Client: A helical tryptophan sits in the middle of this site on a DUF4248 domain-containing protein from Prevotellaceae. The target sequence is: MNDFKIRPYTKKELALFYFPTADPHVAVNRLMSWVNRCKPLHKALLGQGYQKTSKWLSPREVKLITDHLGEP

The starting nanobody is: QVQLQESGGGLVQAGGSLRLSCTTSGFTNDDYDISWFRQAPGEEREFVGRIRVASGVIRYADSVKGRFTISRDNAKNTFYLQMNSLKTEDTAVYYCAARDIFSGTEYWGQGTQVTVSS

Predicted structure:
């Protein structure tokens, strides 16, 4: 069941919403690849203080991701 | 180039079933969504459902949950909208659309009429 809401997620947790049948490592790599390849999203995230090395995504970062890539 | 073509619309009695098809061509990867929308005369276009092609994750509008099902053929070039338990309120032109995830570019079919009579 897809119970997605705007809230904090780890990158792993959010990635599994986007790719629920993938291995977690694969899901994270694919979501981060999407984030990096979507240039307007990547720029908007950096403008919000996004850290590539952070485990967590703030609700604001999650909303930016879903605004650009669509909800999972 | 990307193209979408809907088919399968028609006249059906309330309570009946109908399956729409959306045949796609020109896609080179899975990084897109396929959505179904509908528009009745004088109304705004309404989201019906979406499949995220890269993951297979499907979402539905609340108004159609439990009655409509999105699926894809084995050849991966046709998407279906199975509509069961149809109501007169489901009468509309149905569109399939694709959205490129990175660019946001949208591609639309021409639409197919679904008419549900009581």

How do they meet?

Consultant: Every structure and binding effect here is predicted by computation, and none is measured. That tryptophan, target W34, touches binder R52 and A54 from the CDR2 loop and I101 and F102 from CDR3. Binder D31, in CDR1, hydrogen-bonds to it and forms salt bridges with target R30 and R37. Binder arginines also reach the backbone of the target's C-terminal stretch, H68 to P72. This design is our baseline until a candidate surpasses it.

Client: What does R52F/A54T do in CDR2?

Consultant: It is expected to reduce affinity. Binder R52 lies against target Y18 and W34 and hydrogen-bonds to the backbone of L69 and E71. A phenylalanine side chain cannot make those bonds, a plausible cost, but the new pose is uncertain and threonine may contribute.

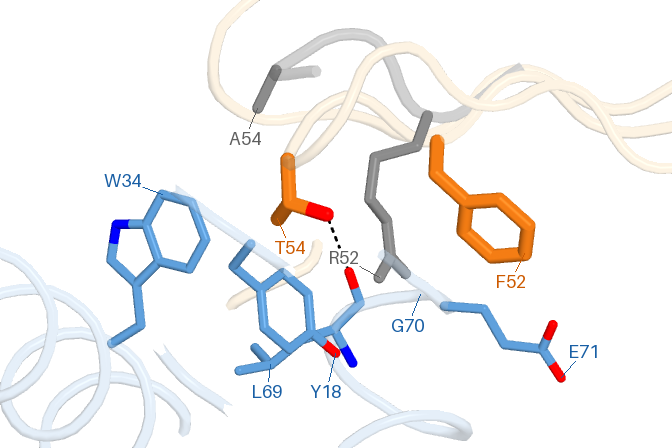
R52F/A54T near target Y18, W34, L69 and E71, old binder overlaid on the new pose, with old side chains gray, new ones orange and target residues blue. Here and below, any dashes link polar atoms that lie close in one sampled model; the description keeps to bonds found in a majority of the models.

Client: And A54V/I101L?

Consultant: That candidate is inferior by the score. Both original residues touch target W34, so enlarging one and reshaping the other may disturb the fit around the ring. Without a reliable pose or separate mutations, neither can be blamed.

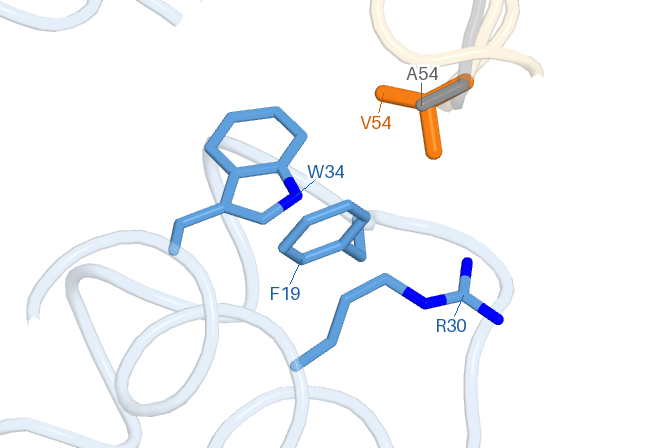
A54V with target F19, R30 and W34.

Client: What about D31S/R59K, spanning CDR1 and CDR2?

Consultant: Predicted affinity is about unchanged, and the baseline stays. Serine gives up the salt bridges to target R30 and R37 and only grazes W34. Lysine keeps the salt bridge to target E71 and the hydrogen bond to the P72 backbone, but loses the bond to N2. The contacts do not explain why these losses cost so little.

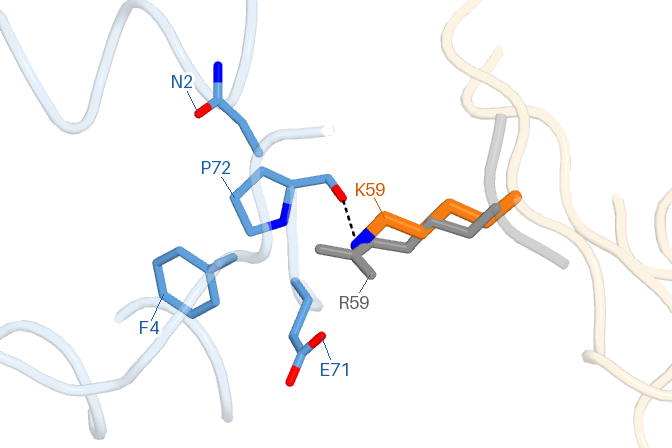
R59K with target N2, F4, E71 and P72.

Client: How does R59Y/F102R fare?

Consultant: By the score, it is inferior. Tyrosine lacks the charge that pairs binder R59 with target E71. Binder F102 rests against target W34, R37 and C38, where an arginine might be repelled by R37. Both ideas are inferences, since the model cannot place this candidate reliably.

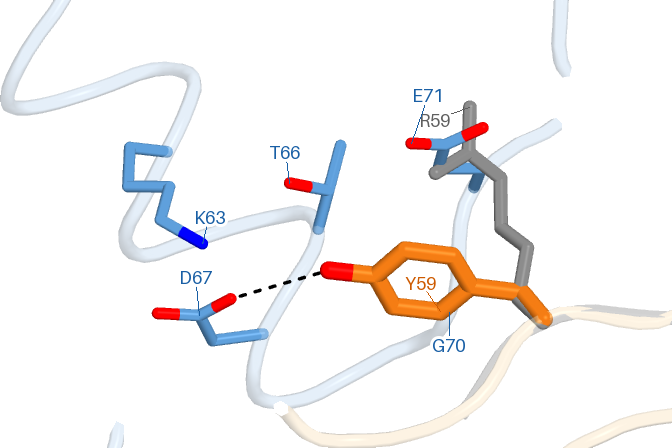
R59Y near target K63, D67 and E71, with the old binder overlaid on the new pose.

Client: What happens with R52V/A54E?

Consultant: The pair is expected to reduce affinity greatly. Valine cannot reproduce arginine's hydrogen bonds to the target backbone, and glutamate puts a charge where alanine meets the largely nonpolar W34 ring. Either could hurt, though the resulting arrangement is unresolved.

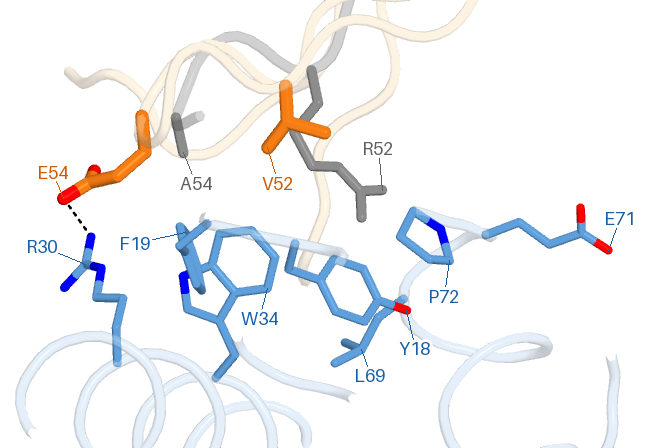
R52V/A54E with target Y18, F19, R30, W34, L69 and E71.

Client: And S55R alone, in CDR2?

Consultant: It is far inferior by the score. The small serine hydrogen-bonds to the backbone of target Y18 and nestles against F19. No dependable pose emerges, but arginine may be too large for so close an approach.

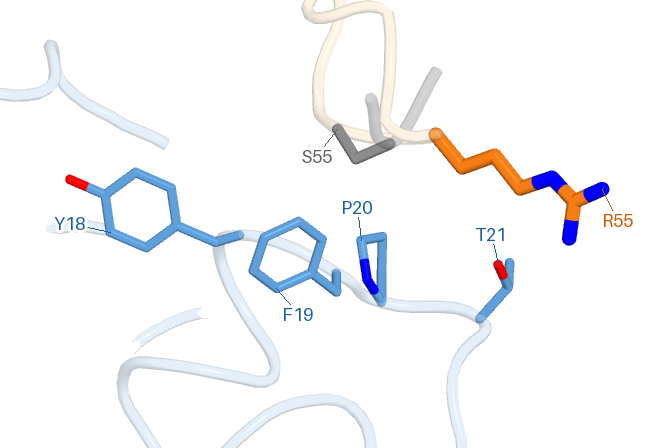
S55R with target Y18, F19, P20 and T21.

Client: How about D31E/S55Y?

Consultant: Affinity is expected to fall. Glutamate keeps the charge facing target R30 and R37 but lengthens its reach, while tyrosine brings a bulky ring to the serine's place beside Y18 and F19. Crowding would fit the S55R result, although the geometry is doubtful and the mutations are not separated.

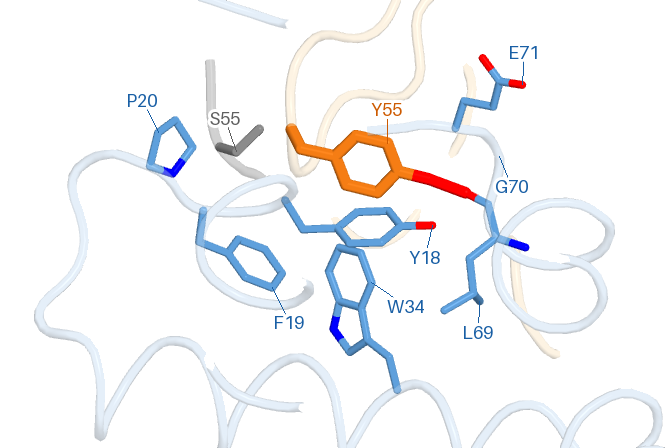
S55Y with target Y18, F19, P20 and W34.

Client: What does V57T change in CDR2?

Consultant: It is about level by the score, so valine stays. Both side chains lean on target P20. They share a branched shape, which may matter more here than the exchange of a methyl for a hydroxyl.

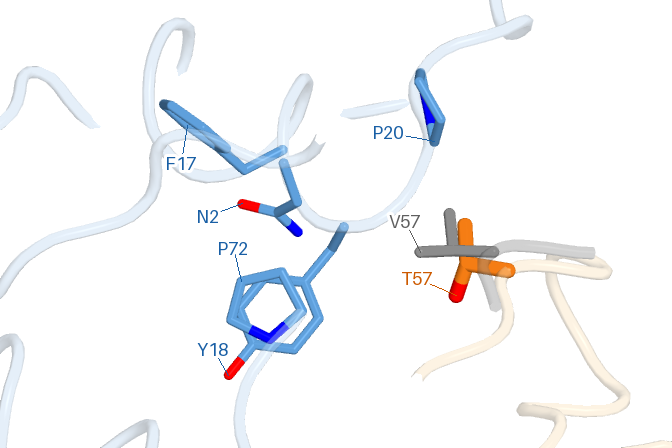
V57T with target N2, Y18, P20 and P72.

Client: And D33E/A54V?

Consultant: This combination is expected to reduce affinity. Binder D33, in CDR1, has no persistent target contact, while A54 touches target W34. The new pose is unreliable, and the contacts leave the cause open.

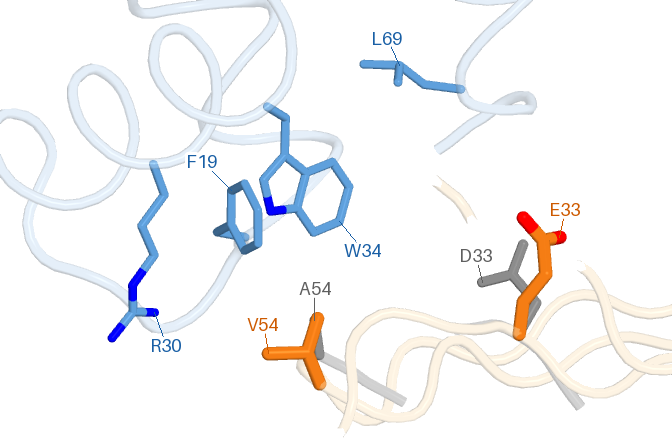
D33E/A54V with target F19, R30, W34 and L69.

Client: Where does R50K/R52E, in CDR2, stand?

Consultant: It is inferior by a wide margin in the score. Binder R50 donates hydrogen bonds to the backbone of target E71 and P72, and R52 to that of L69 and E71. Lysine is shorter, while glutamate cannot donate such bonds and may be repelled by E71. The modelled placement is too uncertain to confirm this.

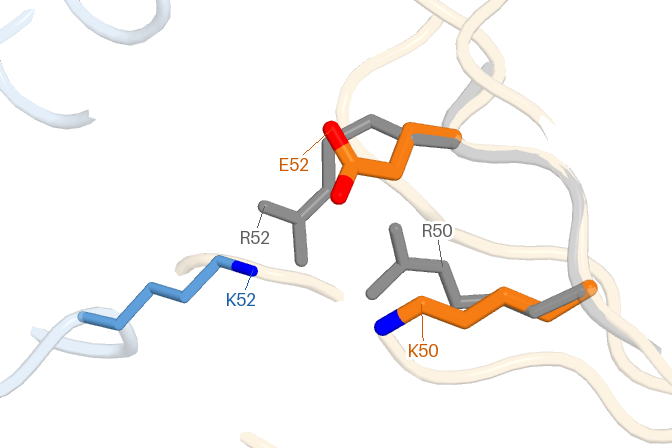
R50K/R52E near target K52, with the old binder overlaid on the new pose.

Client: What about R52V by itself?

Consultant: It is expected to reduce affinity. Although the pose is unsettled, this isolates R52, whose reach and hydrogen bonding probably both help. The drop is smaller than with R52V/A54E, suggesting that glutamate at 54 adds its own penalty there.

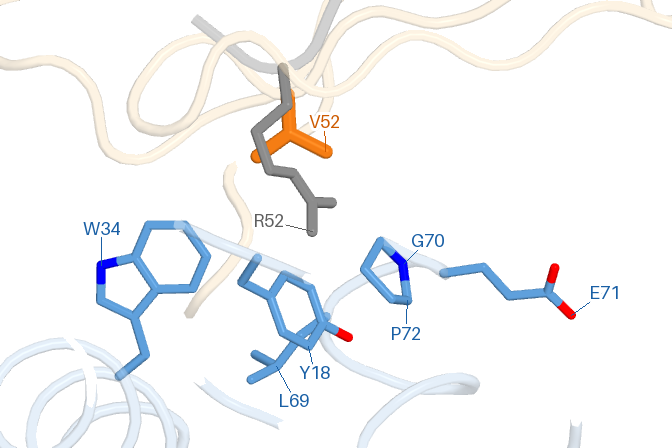
R52V with target Y18, W34, L69 and E71.

Client: And S55I/I101F?

Consultant: The score rates it inferior. Isoleucine removes the hydroxyl available to the target Y18 backbone, and phenylalanine puts a broad ring where binder I101 meets target W34. Either might fit poorly, but there is no trustworthy structure to tell which.

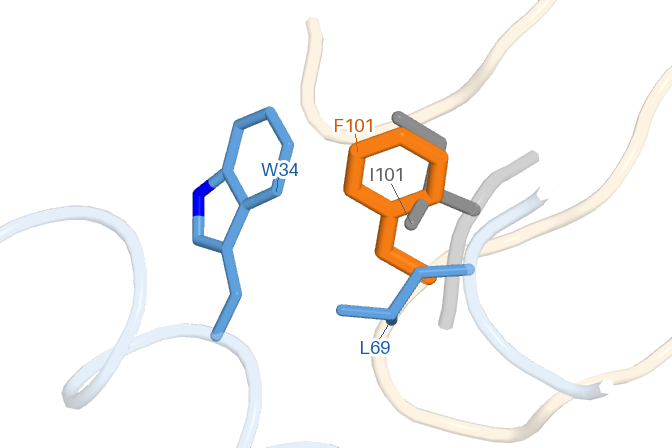
I101F with target W34 and L69.

Client: How does R50K do alone?

Consultant: It is expected to reduce affinity, despite keeping the charge. Arginine's flat, branched tip may suit the backbone of target E71 and P72 better than lysine's amine, though the lysine's placement is unclear. R50K/R52E fares worse still, implying an added cost from R52E.

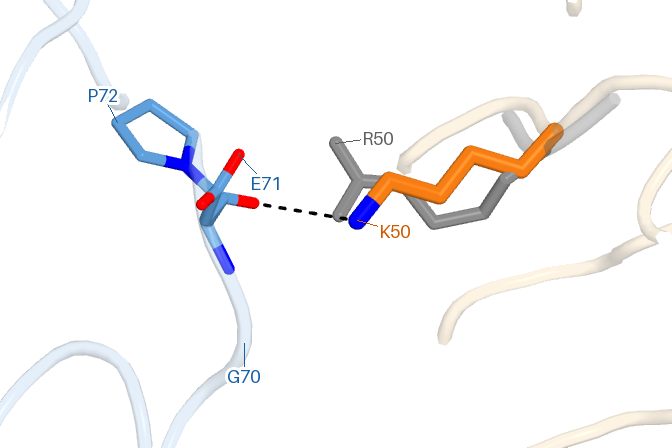
R50K with target G70, E71 and P72.

Client: What about A54V/F102P?

Consultant: It is expected to enhance affinity greatly, and it becomes the baseline. Where alanine touches only target W34, valine also reaches F19 and R30. Proline keeps contact with target W34 and R37 but lets go of C38. Elsewhere, binder D31 settles against W34, binder R50 loses its bond to target P72, and binder S55 loses its contacts with target Y18 and F19.

Snugger nonpolar packing around W34 may outweigh those losses. Yet A54V also appears in inferior candidates, with I101L or D33E, so the credit belongs to the pair.

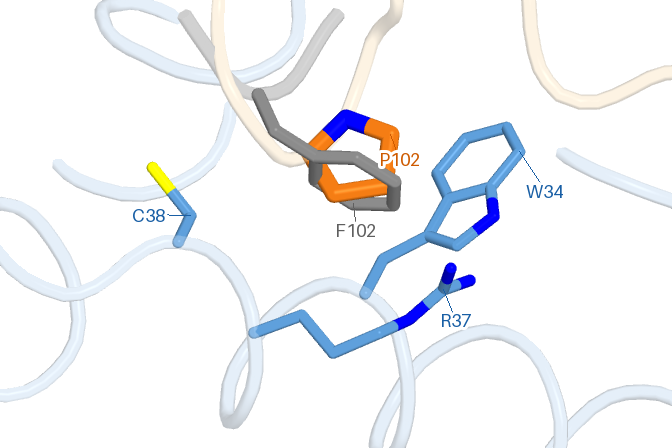
F102P with target W34, R37 and C38.

Client: From that baseline, what does N29D/P102F do?

Consultant: It is far inferior by the score. Binder N29, in CDR1, makes no lasting target contact, whereas P102 sits against target W34 and R37. The restored phenylalanine may fit badly there, but the pose is ambiguous and this comparison alone cannot exclude N29D.

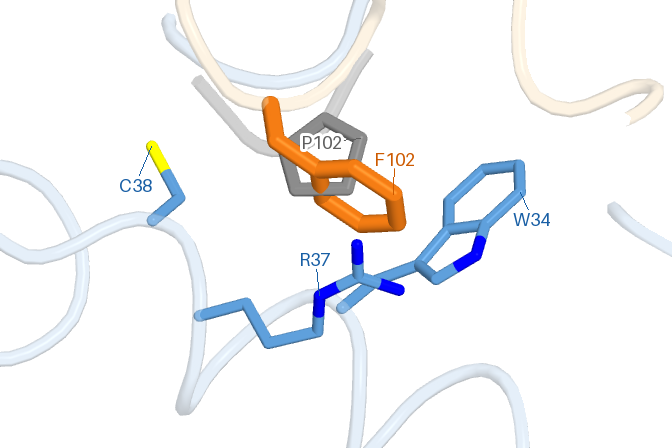
P102F with target W34, R37 and C38.

Client: And P102Y?

Consultant: That mutation is expected to reduce affinity sharply. Here position 102 alone is responsible. A large aromatic ring may crowd target W34 and R37, or the loop may miss proline's rigidity; no well-defined pose settles the question.

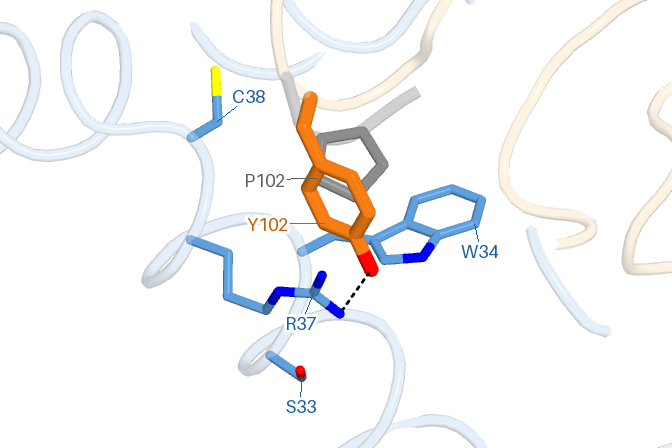
P102Y with target S33, W34, R37 and C38.

Client: How does N29D/P102L compare?

Consultant: It roughly ties by the score and is not carried forward. Leucine touches target W34 and R37 as proline does, and binder D29 forms no stable contact. Binder R99 gains a hydrogen bond to the target H68 backbone relative to the baseline. This candidate differs from N29D/P102F only at 102, which points to phenylalanine as the problem there. A smaller aliphatic side chain seems to matter more than proline's rigidity.

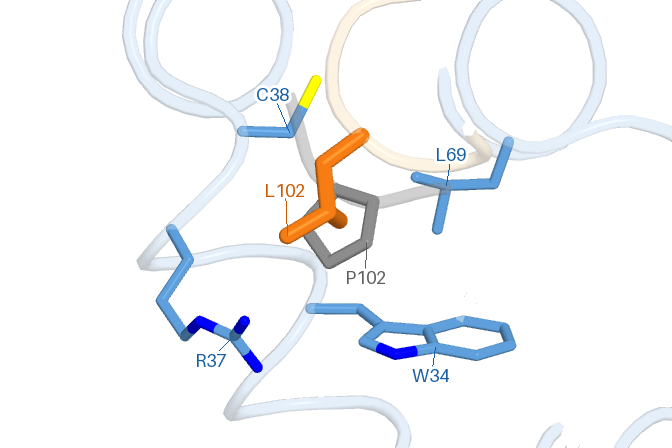
P102L with target W34, R37, C38 and L69.

Client: What about E106T, in CDR3?

Consultant: It is superior by the score and becomes the baseline. Neither glutamate nor threonine keeps in contact with the target, so contacts do not explain the gain. An effect on overall charge or loop shape is possible, but speculative.

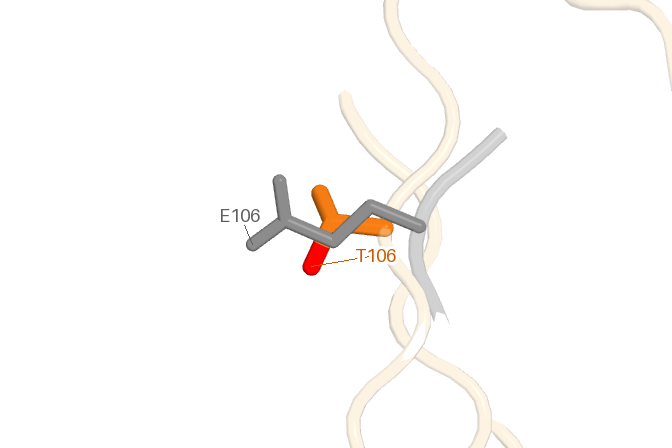
E106T, with no target residue close enough to be drawn.

Client: Which design is best overall?

Consultant: The one carrying A54V/F102P/E106T, which is far superior to the start by the score and has a confidently predicted interface. Its sequence is: QVQLQESGGGLVQAGGSLRLSCTTSGFTNDDYDISWFRQAPGEEREFVGRIRVVSGVIRYADSVKGRFTISRDNAKNTFYLQMNSLKTEDTAVYYCAARDIPSGTTYWGQGTQVTVSS

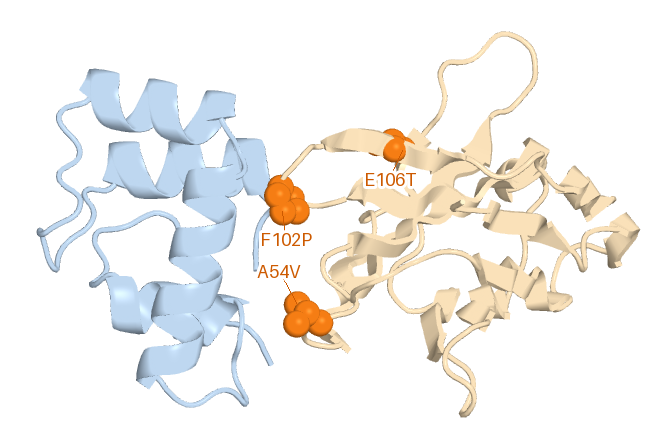
The whole final complex, with the target pale blue, the binder pale orange and the side chains of A54V/F102P/E106T as orange spheres.

Client: So what does this target want from a binder?

Consultant: The predictions favor modest, nonpolar side chains around target W34. Binder V54 spans target F19, R30 and W34, binder I101 meets W34 and L69, and proline or leucine at 102 covers W34 and R37. Valine at 54 is supported only together with one of those residues at 102.

Along the target's C-terminal backbone, they favor arginines: in the final model, binder R50 hydrogen-bonds to target E71, R52 to L69, and R99, which no candidate varies, to H68 and L69. Binder R59 pairs with target E71, and binder D31 with target R30 and R37, although D31S/R59K is tolerated. Position 55 appears to suit a small serine, which ends up against target P20. Position 57 accepts valine or threonine, and threonine is preferred to glutamate at 106.

The predictions argue against aromatic rings at 102, bulky residues at 55, glutamate at 54, replacing R52 with a nonpolar or acidic residue, and exchanging R50 even for lysine.